# Side-chain swaps in a nanobody against L-dopachrome isomerase

The site on L-dopachrome isomerase from a Verrucomicrobiota bacterium posed a problem of mixed chemistry. Its helices and loops set alanines, prolines and aromatic rings beside hydroxyl groups and lysines, so a binder had to cover nonpolar surface without stranding polar groups away from water. All structures and changes in binding described here were predicted by computation, and none was checked by measurement.

Target sequence: MPYLLIRTNRQISEAEQSSLLAEASQIVATSLAKPEKYVMVGYEPTSALVFDSKPDPAVFLDLRSIGIPEPARKTIAGALAKCMVERLDVSADRVYLVMTDVPAKHWGQGETTFG

Starting nanobody: QVQLVESGGGLVQAGGSLRLSCAASGFTIIYSIIHWYRQAPGKEREWVAAIITVVGYAHYADSVKGRFTISRDNAKNTVYLQMNSLKPEDTAVYYCNVKRSEHPDDTEDYWGQGTQVTVSA

Here is the predicted structure of the unmutated complex.
């Protein structure tokens, strides 16, 4: 059950947001070997983001999933970073990703959990 | 039935090249992450490379970076590993692997039977 949150100080149009979210969803689903119907991706722009004491374009990615296999992690990170560079016009060295592997019983859906 | 079949292994002299194939059946590779692993006798299975087939993004182990190239042909449902500048330490059985799931909390690994690569000095 993957969730990706894209936090950035880059404002983009609604059409650009739709394209970004669609590509990110495909990368996450494919990379984690999860059906895309279970993938959630959010775009969360903010005017107040600083990295290296600079307000220049930056992206913080928060990926949570039931299972993030060890061999895939660097590949996922690279693919998502490339996506952010191309679609948000940010430098790769200002894109950061945190990955959290979540036990199924800690993931709720509706009135139940997956575990 | 999900199956992966490796081919293209053989005996080659150091400095030579081989191209391995991983032919998939029972699923389409276009929405997959495909890995190559290798295992030398008496050693643990070692990750070599991966490709995210939908976008073509590839990643490599440091030991093979610059010498090996992973690629895919979605129309042939096949992933390739082009191995150049081969060294004796590349001698191993090479396996391809895919993870698949129909549920958000369950993932299965699928492995091929492997193909032998032997690099002579």
């Amino acid at each position: 059950m993957p969730y990706l949150l894209i936090r950035t100080n880059r404002q983009i149009s609604e059409a650009e947001q739709s394209s970004l979210l669609a590509e990110a969803s495909q990368i996450v689903a494919t990379s984690l070997a999860k059906p895309e119907k279970y993938v959630m991706v959010g775009y969360e722009p903010t005017s107040a983001l600083v990295f290296d004491s600079k307000p220049d374009p930056a992206v913080f990615l928060d990926l949570r999933s039931i299972g993030i296999p060890e061999p895939a992690r660097k590949t996922i990170a690279g693919a998502l970073a490339k996506c952010m560079v191309e679609r948000l016009d940010v430098s790769a060295d200002r894109v950061y990703l945190v990955m959290t592997d979540v036990p199924a019983k800690h993931w709720g859906q509706g009135e139940t959990t997956f575990g | 039935q999900v199956q992966l079949v490796e081919s293209g292994g053989g005996l080659v002299q150091a400095g030579g090249s081989l191209r391995l194939s991983c032919a998939a059946s029972g699923f389409t590779i276009i929405y997959s992450i495909i890995h190559w692993y290798r295992q030398a006798p008496g050693k643990e299975r070692e990750w070599v490379a991966a490709i995210i087939t939908v976008v073509g993004y590839a990643h490599y182990a440091d030991s093979v970076k610059g010498r090996f190239t992973i690629s895919r042909d979605n129309a042939k449902n096949t992933v390739y590993l082009q191995m150049n500048s081969l060294k004796p330490e590349d001698t191993a059985v090479y396996y391809c692997n895919v993870k698949r799931s129909e549920h958000p909390d369950d993932t299965e690994d699928y492995w091929g039977q492997g193909t032998q690569v032997t690099v002579s000095a």

Residues are numbered sequentially along each chain, not by an antibody scheme. Every swap was in the nanobody, and each mutant was made from and compared with the best design so far.

## Val54 to Gly, Val55 to Leu, His103 to Tyr

These swaps gave a predicted loss. In CDR2, Val54 had rested against the target's Gln26 and Thr30, and Val55 against its Ile27, while His103 in CDR3 had only grazed the surface. The mutant could not be placed reliably. Glycine may have removed useful packing, but its effect was not isolated.

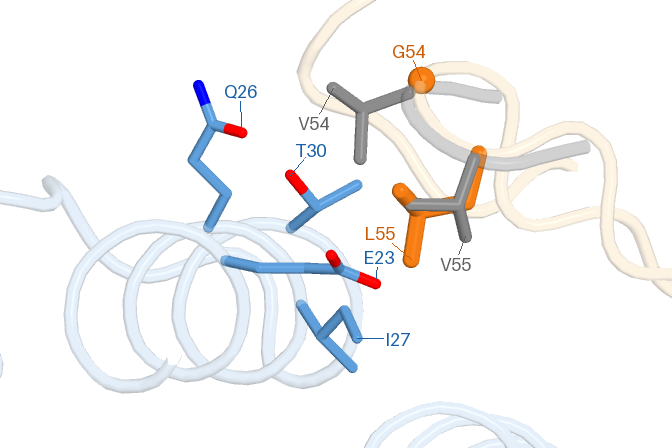
Val55 to Leu and Val54 to Gly, overlaid on the earlier pose near target Glu23, Gln26, Ile27 and Thr30, with old side chains gray, new ones orange and target residues blue. Only one of the repeated predictions is pictured each time, with dashes for its possible hydrogen bonds; only those that persist from model to model count as bonds in the text.

## Tyr57 to Asp, His59 to Arg, Pro104 to Val

This mutant was computed to be unfavorable. Tyr57 in CDR2 had covered the target's Thr75, Gly78, Ala79 and Lys82, and His59 had met Lys74 and Thr75 on the same helix. Pro104 in CDR3 had lain against target Met1, Tyr38 and Phe114. With both patches altered and no dependable pose, the cause remained open.

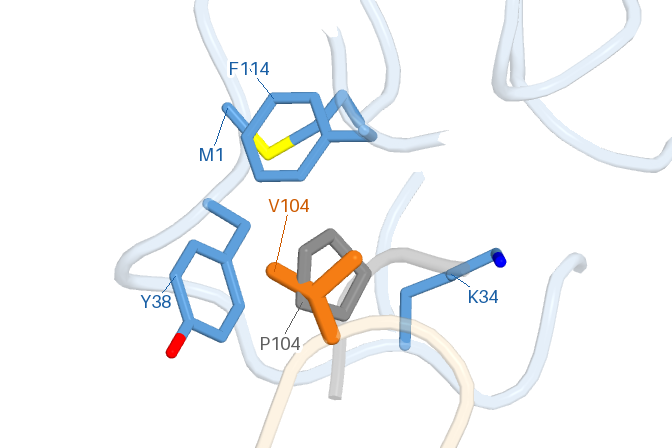
Pro104 to Val beside target Met1, Lys34, Tyr38 and Phe114.

## Ser32 to Gly, Ala50 to Asp, Ser101 to Asn

A loss was predicted for these swaps, one in each CDR. The original residues had made only marginal contact: Ser32 with target Thr30, Ala50 with target Thr75, and Ser101 with target Ala33 and Pro35. Those contacts did not explain the result, and the mutant's placement was uncertain.

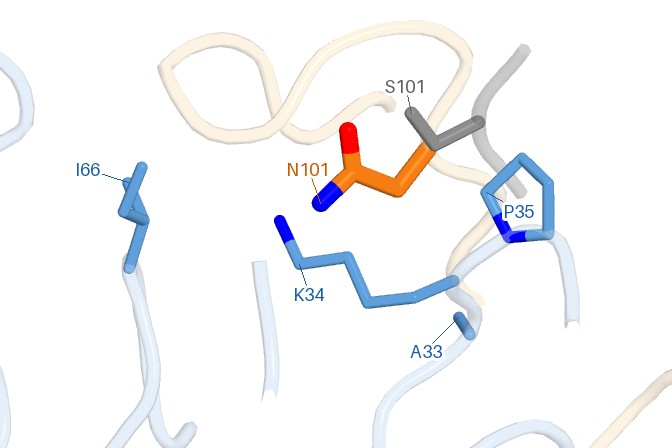
Ser101 to Asn, overlaid on the earlier pose near target Ala33, Lys34 and Pro35.

## Pro104 to Glu

This single swap was predicted to be harmful. Besides fitting against the target's Met1, Tyr38 and Phe114, Pro104 had formed backbone hydrogen bonds with its Met1 and Lys34. No reliable pose emerged, but a flexible, charged side chain was probably a poor substitute for a rigid nonpolar ring beside aromatic residues.

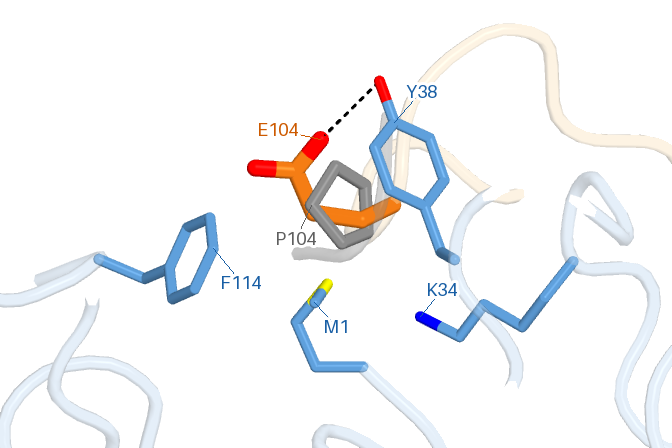
Pro104 to Glu beside target Met1, Lys34, Tyr38 and Phe114.

## Tyr57 to Val, Pro104 to Ala, Asp105 to Leu

The combination brought a predicted loss. It shortened the side chains at binder positions 57 and 104 and removed the charge of Asp105, which had touched target Ile66. The binding geometry was unresolved, so lost ring packing was only a plausible cause, and the leucine could not be judged separately.

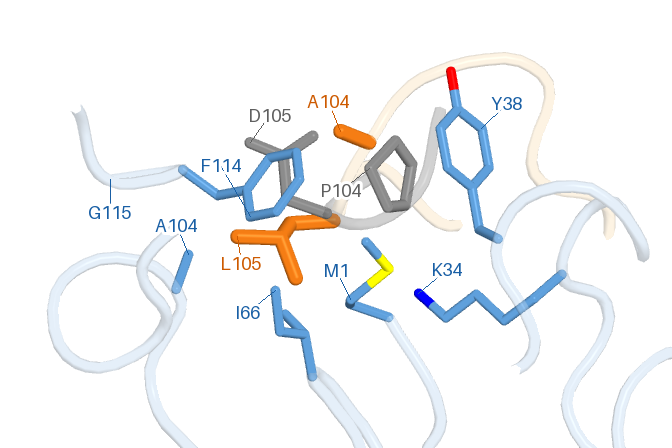
Pro104 to Ala and Asp105 to Leu, overlaid on the earlier pose near target Met1, Tyr38, Ile66 and Phe114.

## His35 to Val

Valine at this CDR1 position was computed to be unfavorable, leaving the starting nanobody as the best design so far. His35 had leaned on the target's Pro71. The shorter valine may have failed to reach that ring, though there was no trustworthy pose to show it.

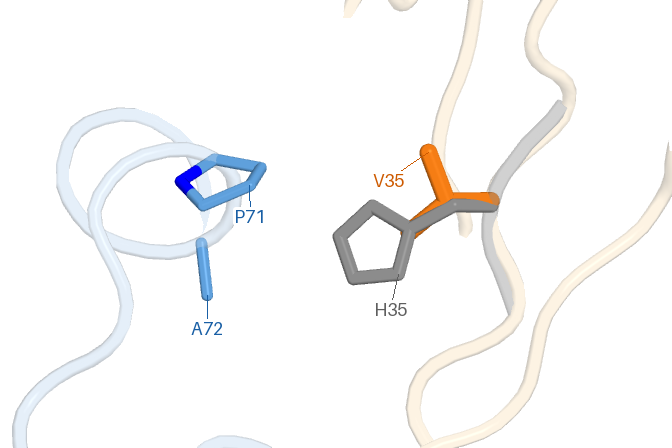
His35 to Val, overlaid on the earlier pose near target Pro71 and Ala72.

## Ile33 to Leu

This CDR1 swap produced a large predicted gain and was carried forward. Ile33 had contacted the target's Ser31, Ala72 and Thr75. Leucine kept the contacts with Ser31 and Ala72 but lost Thr75, and the nanobody's framework Trp47 came away from target Pro71.

The contacts alone did not explain the gain. Leucine branches farther from the backbone than isoleucine, which may have let it sit more easily between the target helices.

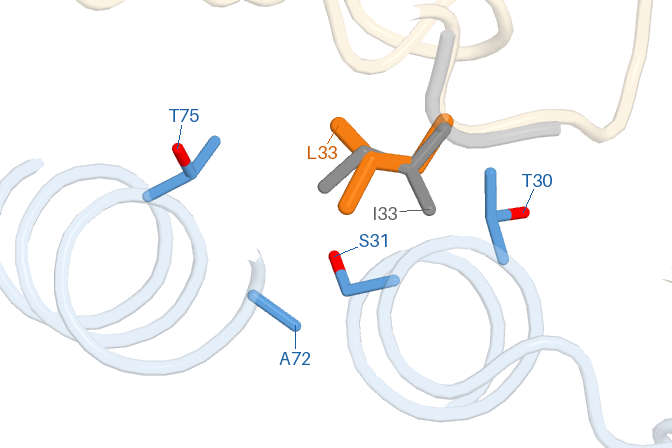
Ile33 to Leu among target Thr30, Ser31, Ala72 and Thr75.

## Tyr31 to Met, Tyr57 to Phe, Pro104 to Arg

Made on the Leu33 design, these swaps were predicted to be harmful. Met31 in CDR1 engaged target Gln26 and Thr30 more closely than tyrosine had, and Phe57 preserved the helix contacts. Arg104 still met target Tyr38 and Phe114 and gained a hydrogen bond to target Gln109, but lost proline's backbone bonds and its packing against target Met1. That trade may have outweighed the added contacts.

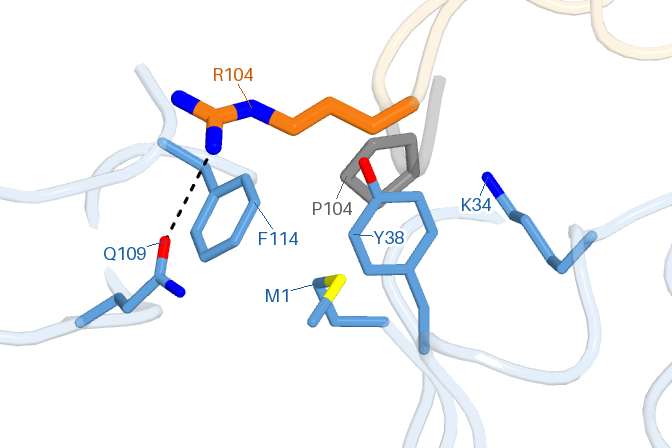
Pro104 to Arg with target Met1, Lys34, Tyr38, Gln109 and Phe114.

## Val54 to Ser

Serine gave a predicted loss. It only brushed the target's Gln26, where valine had packed, and neighboring Val55 lost its contact with target Ile27. The nanobody's Tyr31 gained contact with that glutamine, evidently without compensating. Valine's methyl groups probably helped seat this part of CDR2 against the helix.

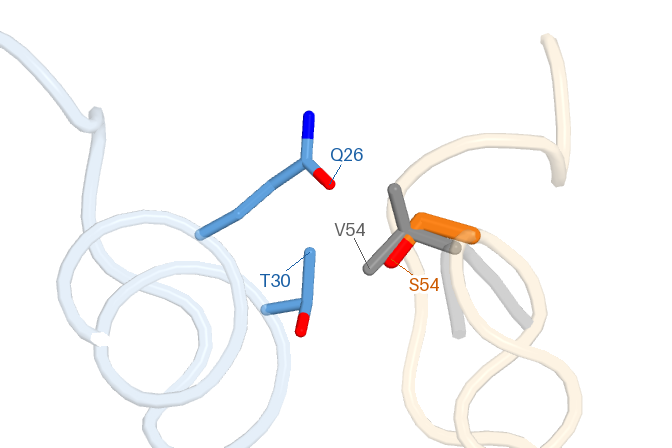
Val54 to Ser beside target Gln26 and Thr30.

## Tyr31 to Leu, Leu33 to Ile, His35 to Arg

This CDR1 mutant was computed to be strongly unfavorable. It had no reliable pose, but it reversed the helpful leucine swap beside target Ser31 and Ala72, which probably contributed. It also put a long, charged arginine where histidine had met target Pro71 and changed the peripheral Tyr31, with effects that could not be separated.

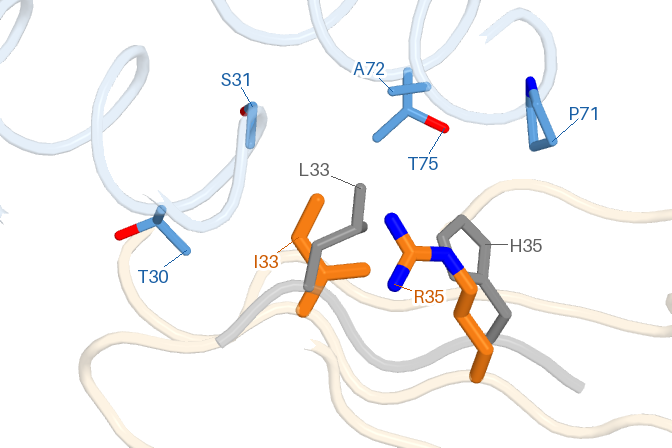
Leu33 to Ile and His35 to Arg near target Ser31, Pro71, Ala72 and Thr75.

## Lys99 to Ala, Asp105 to Ile, Thr107 to Ala

These CDR3 swaps were predicted to be helpful and joined Leu33 in the best design so far. Ala99 gave up lysine's contact with target Pro69, and both new alanines merely skimmed target Ala33. Ile105 lay against target Ile66, as aspartate had. Replacing a carboxylate with hydrocarbon beside that nonpolar residue was a plausible benefit, although no swap was tested alone.

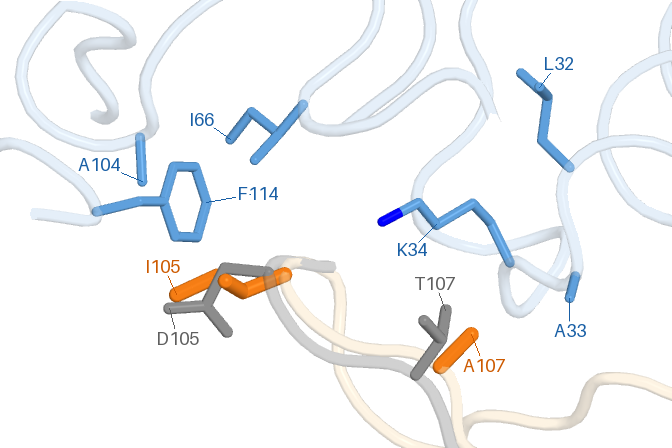
Asp105 to Ile and Thr107 to Ala near target Ala33, Lys34, Ile66 and Phe114.

## His35 to Met, Glu102 to Tyr, Ile105 to Tyr

The set was predicted to be harmless but no improvement, and it was not kept. Met35 retained target Pro71 and added Ala72, while Tyr105 retained target Ile66 and added Phe114. Tyr102 stayed at the fringe, like the glutamate before it. Broader contact thus did not translate into stronger predicted binding.

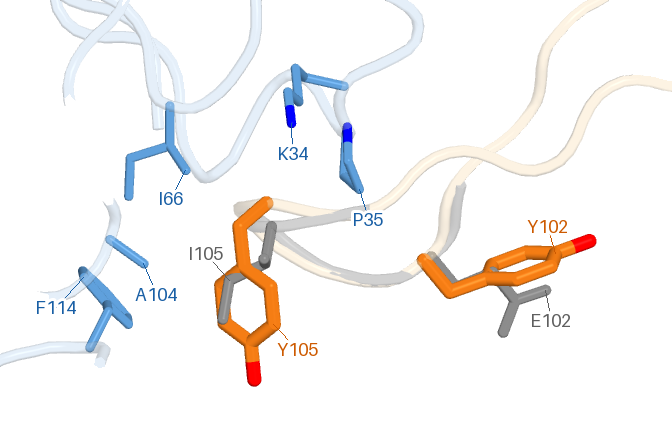
Ile105 to Tyr and Glu102 to Tyr near target Lys34, Pro35, Ile66 and Phe114.

## Ser101 to Pro, Glu102 to Ile, His103 to Asn

A gain was predicted, and all three CDR3 swaps were carried forward. Pro101 settled against the target's Ala33, Lys34 and Pro35, a stretch that serine had hardly reached. Ile102 made no persistent contact, and Asn103 only grazed target Pro35. Nearby, Pro104 lost its packing with target Met1 and its backbone bond to target Lys34. The new proline may have supplied both nonpolar contact and loop rigidity, but the gain belonged to the set.

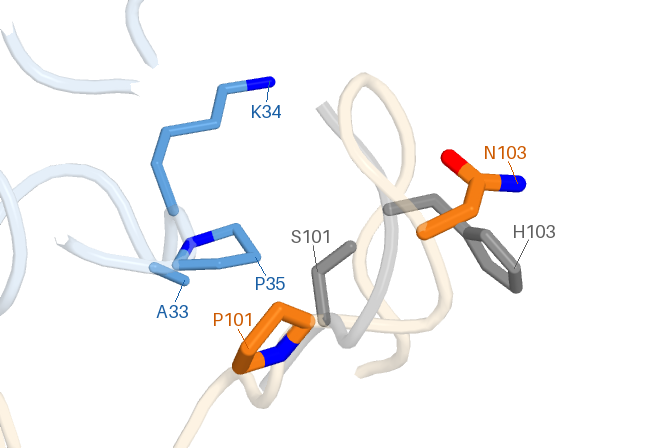
Ser101 to Pro and His103 to Asn beside target Ala33, Lys34 and Pro35.

## Ile52 to Pro, Tyr57 to Leu, Asn103 to Gly

The result was a large predicted loss. Ile52 and Tyr57 in CDR2 had both pressed against target Thr75, whereas Asn103 had been peripheral. The mutant's position on the target was uncertain. Proline could have distorted CDR2, leucine lacked tyrosine's flat face, and glycine could have loosened CDR3.

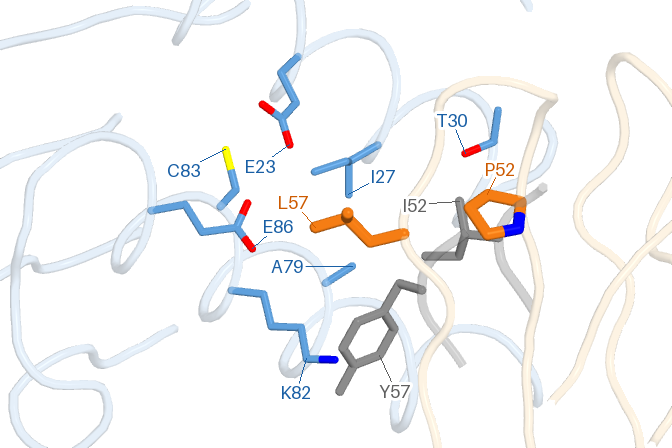
Tyr57 to Leu and Ile52 to Pro near target Ile27, Thr30, Ala79 and Lys82.

## Ser32 to Thr, Ile52 to Leu, Val54 to Ile

These conservative swaps were computed to be unfavorable. Leu52 left the target's Thr75 for its Ile27, Thr30 and Ser31, while Ile54 and Thr32 made only glancing contact. Leu33 picked up target Thr75, but His59 lost a hydrogen bond to that residue and Val55 lost target Ile27. The rearrangement suggested that CDR2 depended on side-chain shape as well as hydrophobicity.

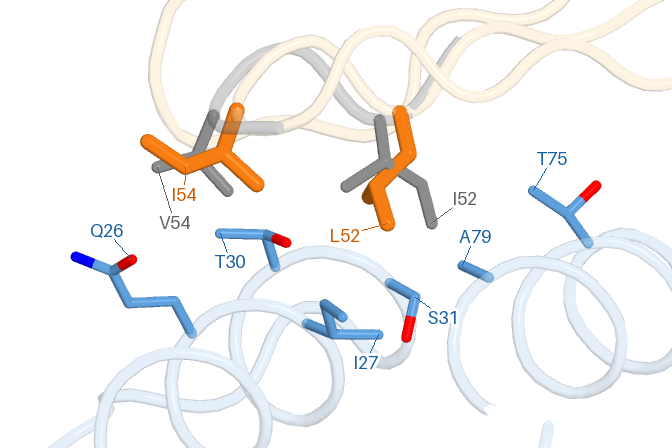
Ile52 to Leu and Val54 to Ile among target Gln26, Ile27, Thr30, Ser31 and Thr75.

## Tyr31 to Asp, Tyr57 to Asp, Ala99 to Ile

This mutant was predicted to be very harmful. Asp57 formed a salt bridge with the target's Lys82 and still touched its Ala79, but no longer covered its Thr75 or Gly78. His59 gained target Gly78 while losing target Lys74 and the hydrogen bond to Thr75. Ile99 reached target Ala33, Pro69 and Pro71, and Asp31 stayed marginal. The new charge pair and packing apparently could not offset the losses, which included the aromatic cover of the helix.

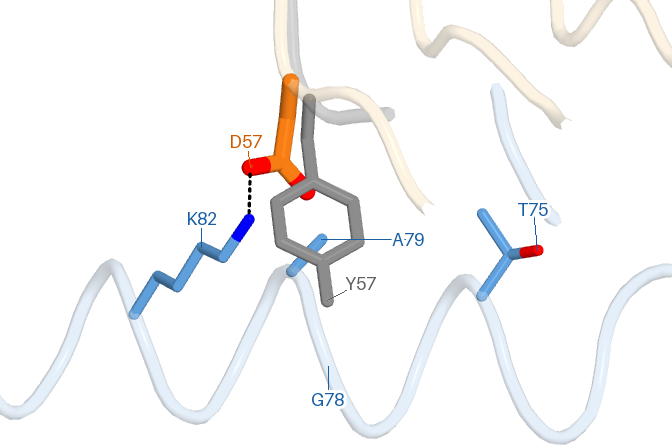
Tyr57 to Asp beside target Thr75, Gly78, Ala79 and Lys82.

## Tyr31 to Asp, Ala50 to Leu, Asn103 to Asp

A large loss was computed. Both aspartates remained at the rim. Leu50 and Leu33 gained contact with target Thr75 as Tyr57 lost it, and Leu33 also exchanged target Ala72 for Thr30. His35 parted from target Pro71, though Pro104 regained its backbone bond to target Lys34. The bulkier Leu50 may have displaced its neighbors, but the added charges could also have mattered.

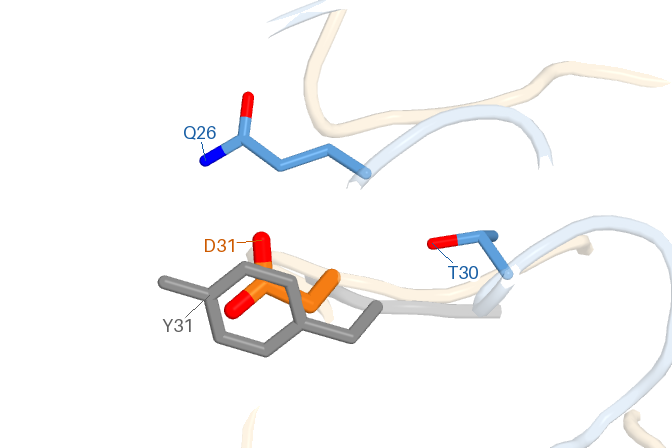
Tyr31 to Asp beside target Gln26 and Thr30.

## Tyr31 to Gly, Tyr57 to Arg, Ala107 to Thr

Together these swaps were computed to be strongly unfavorable. Tyr31 and Ala107 had scarcely met the target, whereas Tyr57 had lain along its helix. Arginine there would have replaced the ring with a positive charge near target Lys82, a possible cause that could not be checked without a dependable pose.

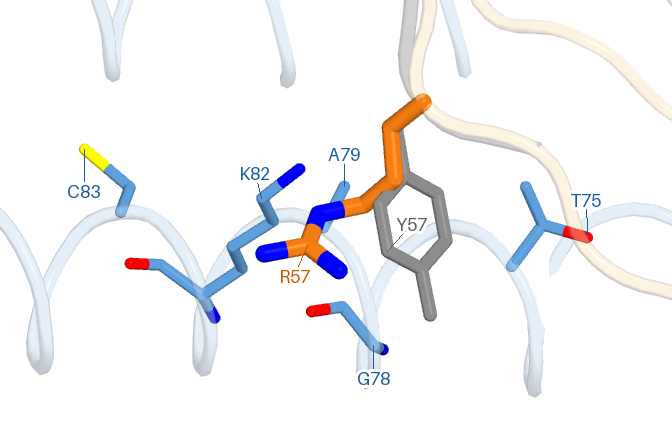
Tyr57 to Arg, overlaid on the earlier pose near target Thr75, Gly78, Ala79 and Lys82.

## Leu33 to Glu

Glutamate caused a large predicted loss. It hydrogen-bonded to the target's Ser31 and Thr75 but gave up leucine's contact with target Ala72, and His59 lost both its packing and its hydrogen bond with Thr75. The new bonds probably did not repay the cost of drawing a charge out of water and disturbing His59.

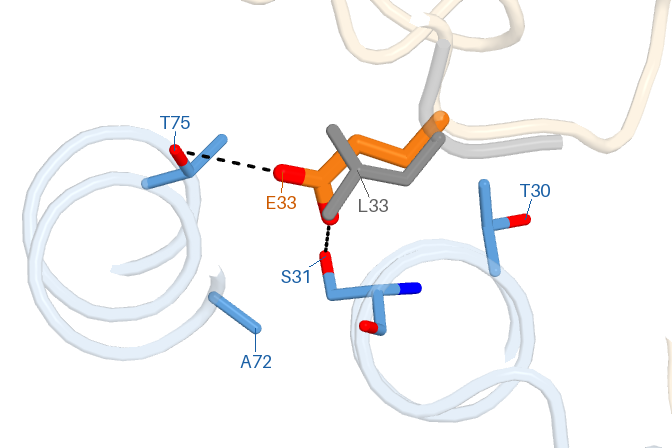
Leu33 to Glu among target Thr30, Ser31, Ala72 and Thr75.

## The final design

The best design overall combined Ile33 to Leu, Lys99 to Ala, Ser101 to Pro, Glu102 to Ile, His103 to Asn, Asp105 to Ile and Thr107 to Ala. It showed a large predicted gain over the start, and its interface was modelled with confidence.

Final sequence: QVQLVESGGGLVQAGGSLRLSCAASGFTIIYSLIHWYRQAPGKEREWVAAIITVVGYAHYADSVKGRFTISRDNAKNTVYLQMNSLKPEDTAVYYCNVARPINPIDAEDYWGQGTQVTVSA

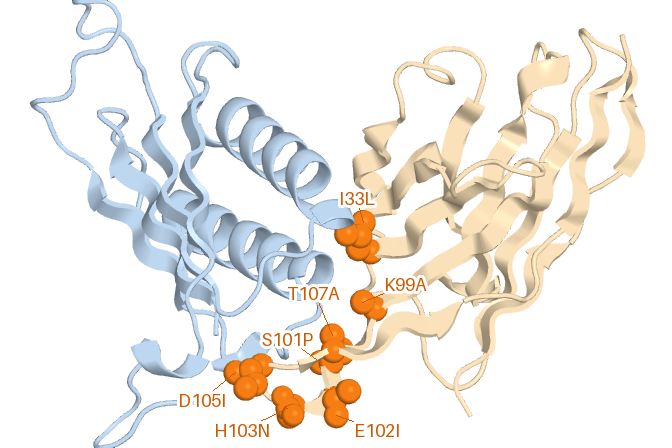
The whole final complex, with the target pale blue, the nanobody pale orange and side chains that differ from the start as orange spheres.

## What this target wants from a binder

The predictions favored well-fitted nonpolar side chains. The clearest case was leucine at binder position 33, against target Ser31 and Ala72, where both isoleucine and glutamate fared far worse. Single swaps also favored valine over serine at 54, histidine over valine at 35, and proline over glutamate at 104, whose backbone bonded to target Met1.

Evidence from combined swaps was less direct. It favored an aromatic ring at binder position 57 along the target helix from Thr75 to Lys82, supported by the nanobody's Ile52 and His59, with Val55 on target Glu23 and Ile27. In CDR3 it favored Pro101 on the target loop from Ala33 to Pro35, and a hydrophobic residue at 105. In the final model, Ile105 met target Phe114 and bonded through its backbone to target Lys34.

The predictions argued against charges at binder positions 33, 57 and 104 and, more tentatively, against extra bulk at 50 or altered branching at 52. A new hydrogen bond or salt bridge brought no predicted gain in the mutants where it came at the expense of existing packing.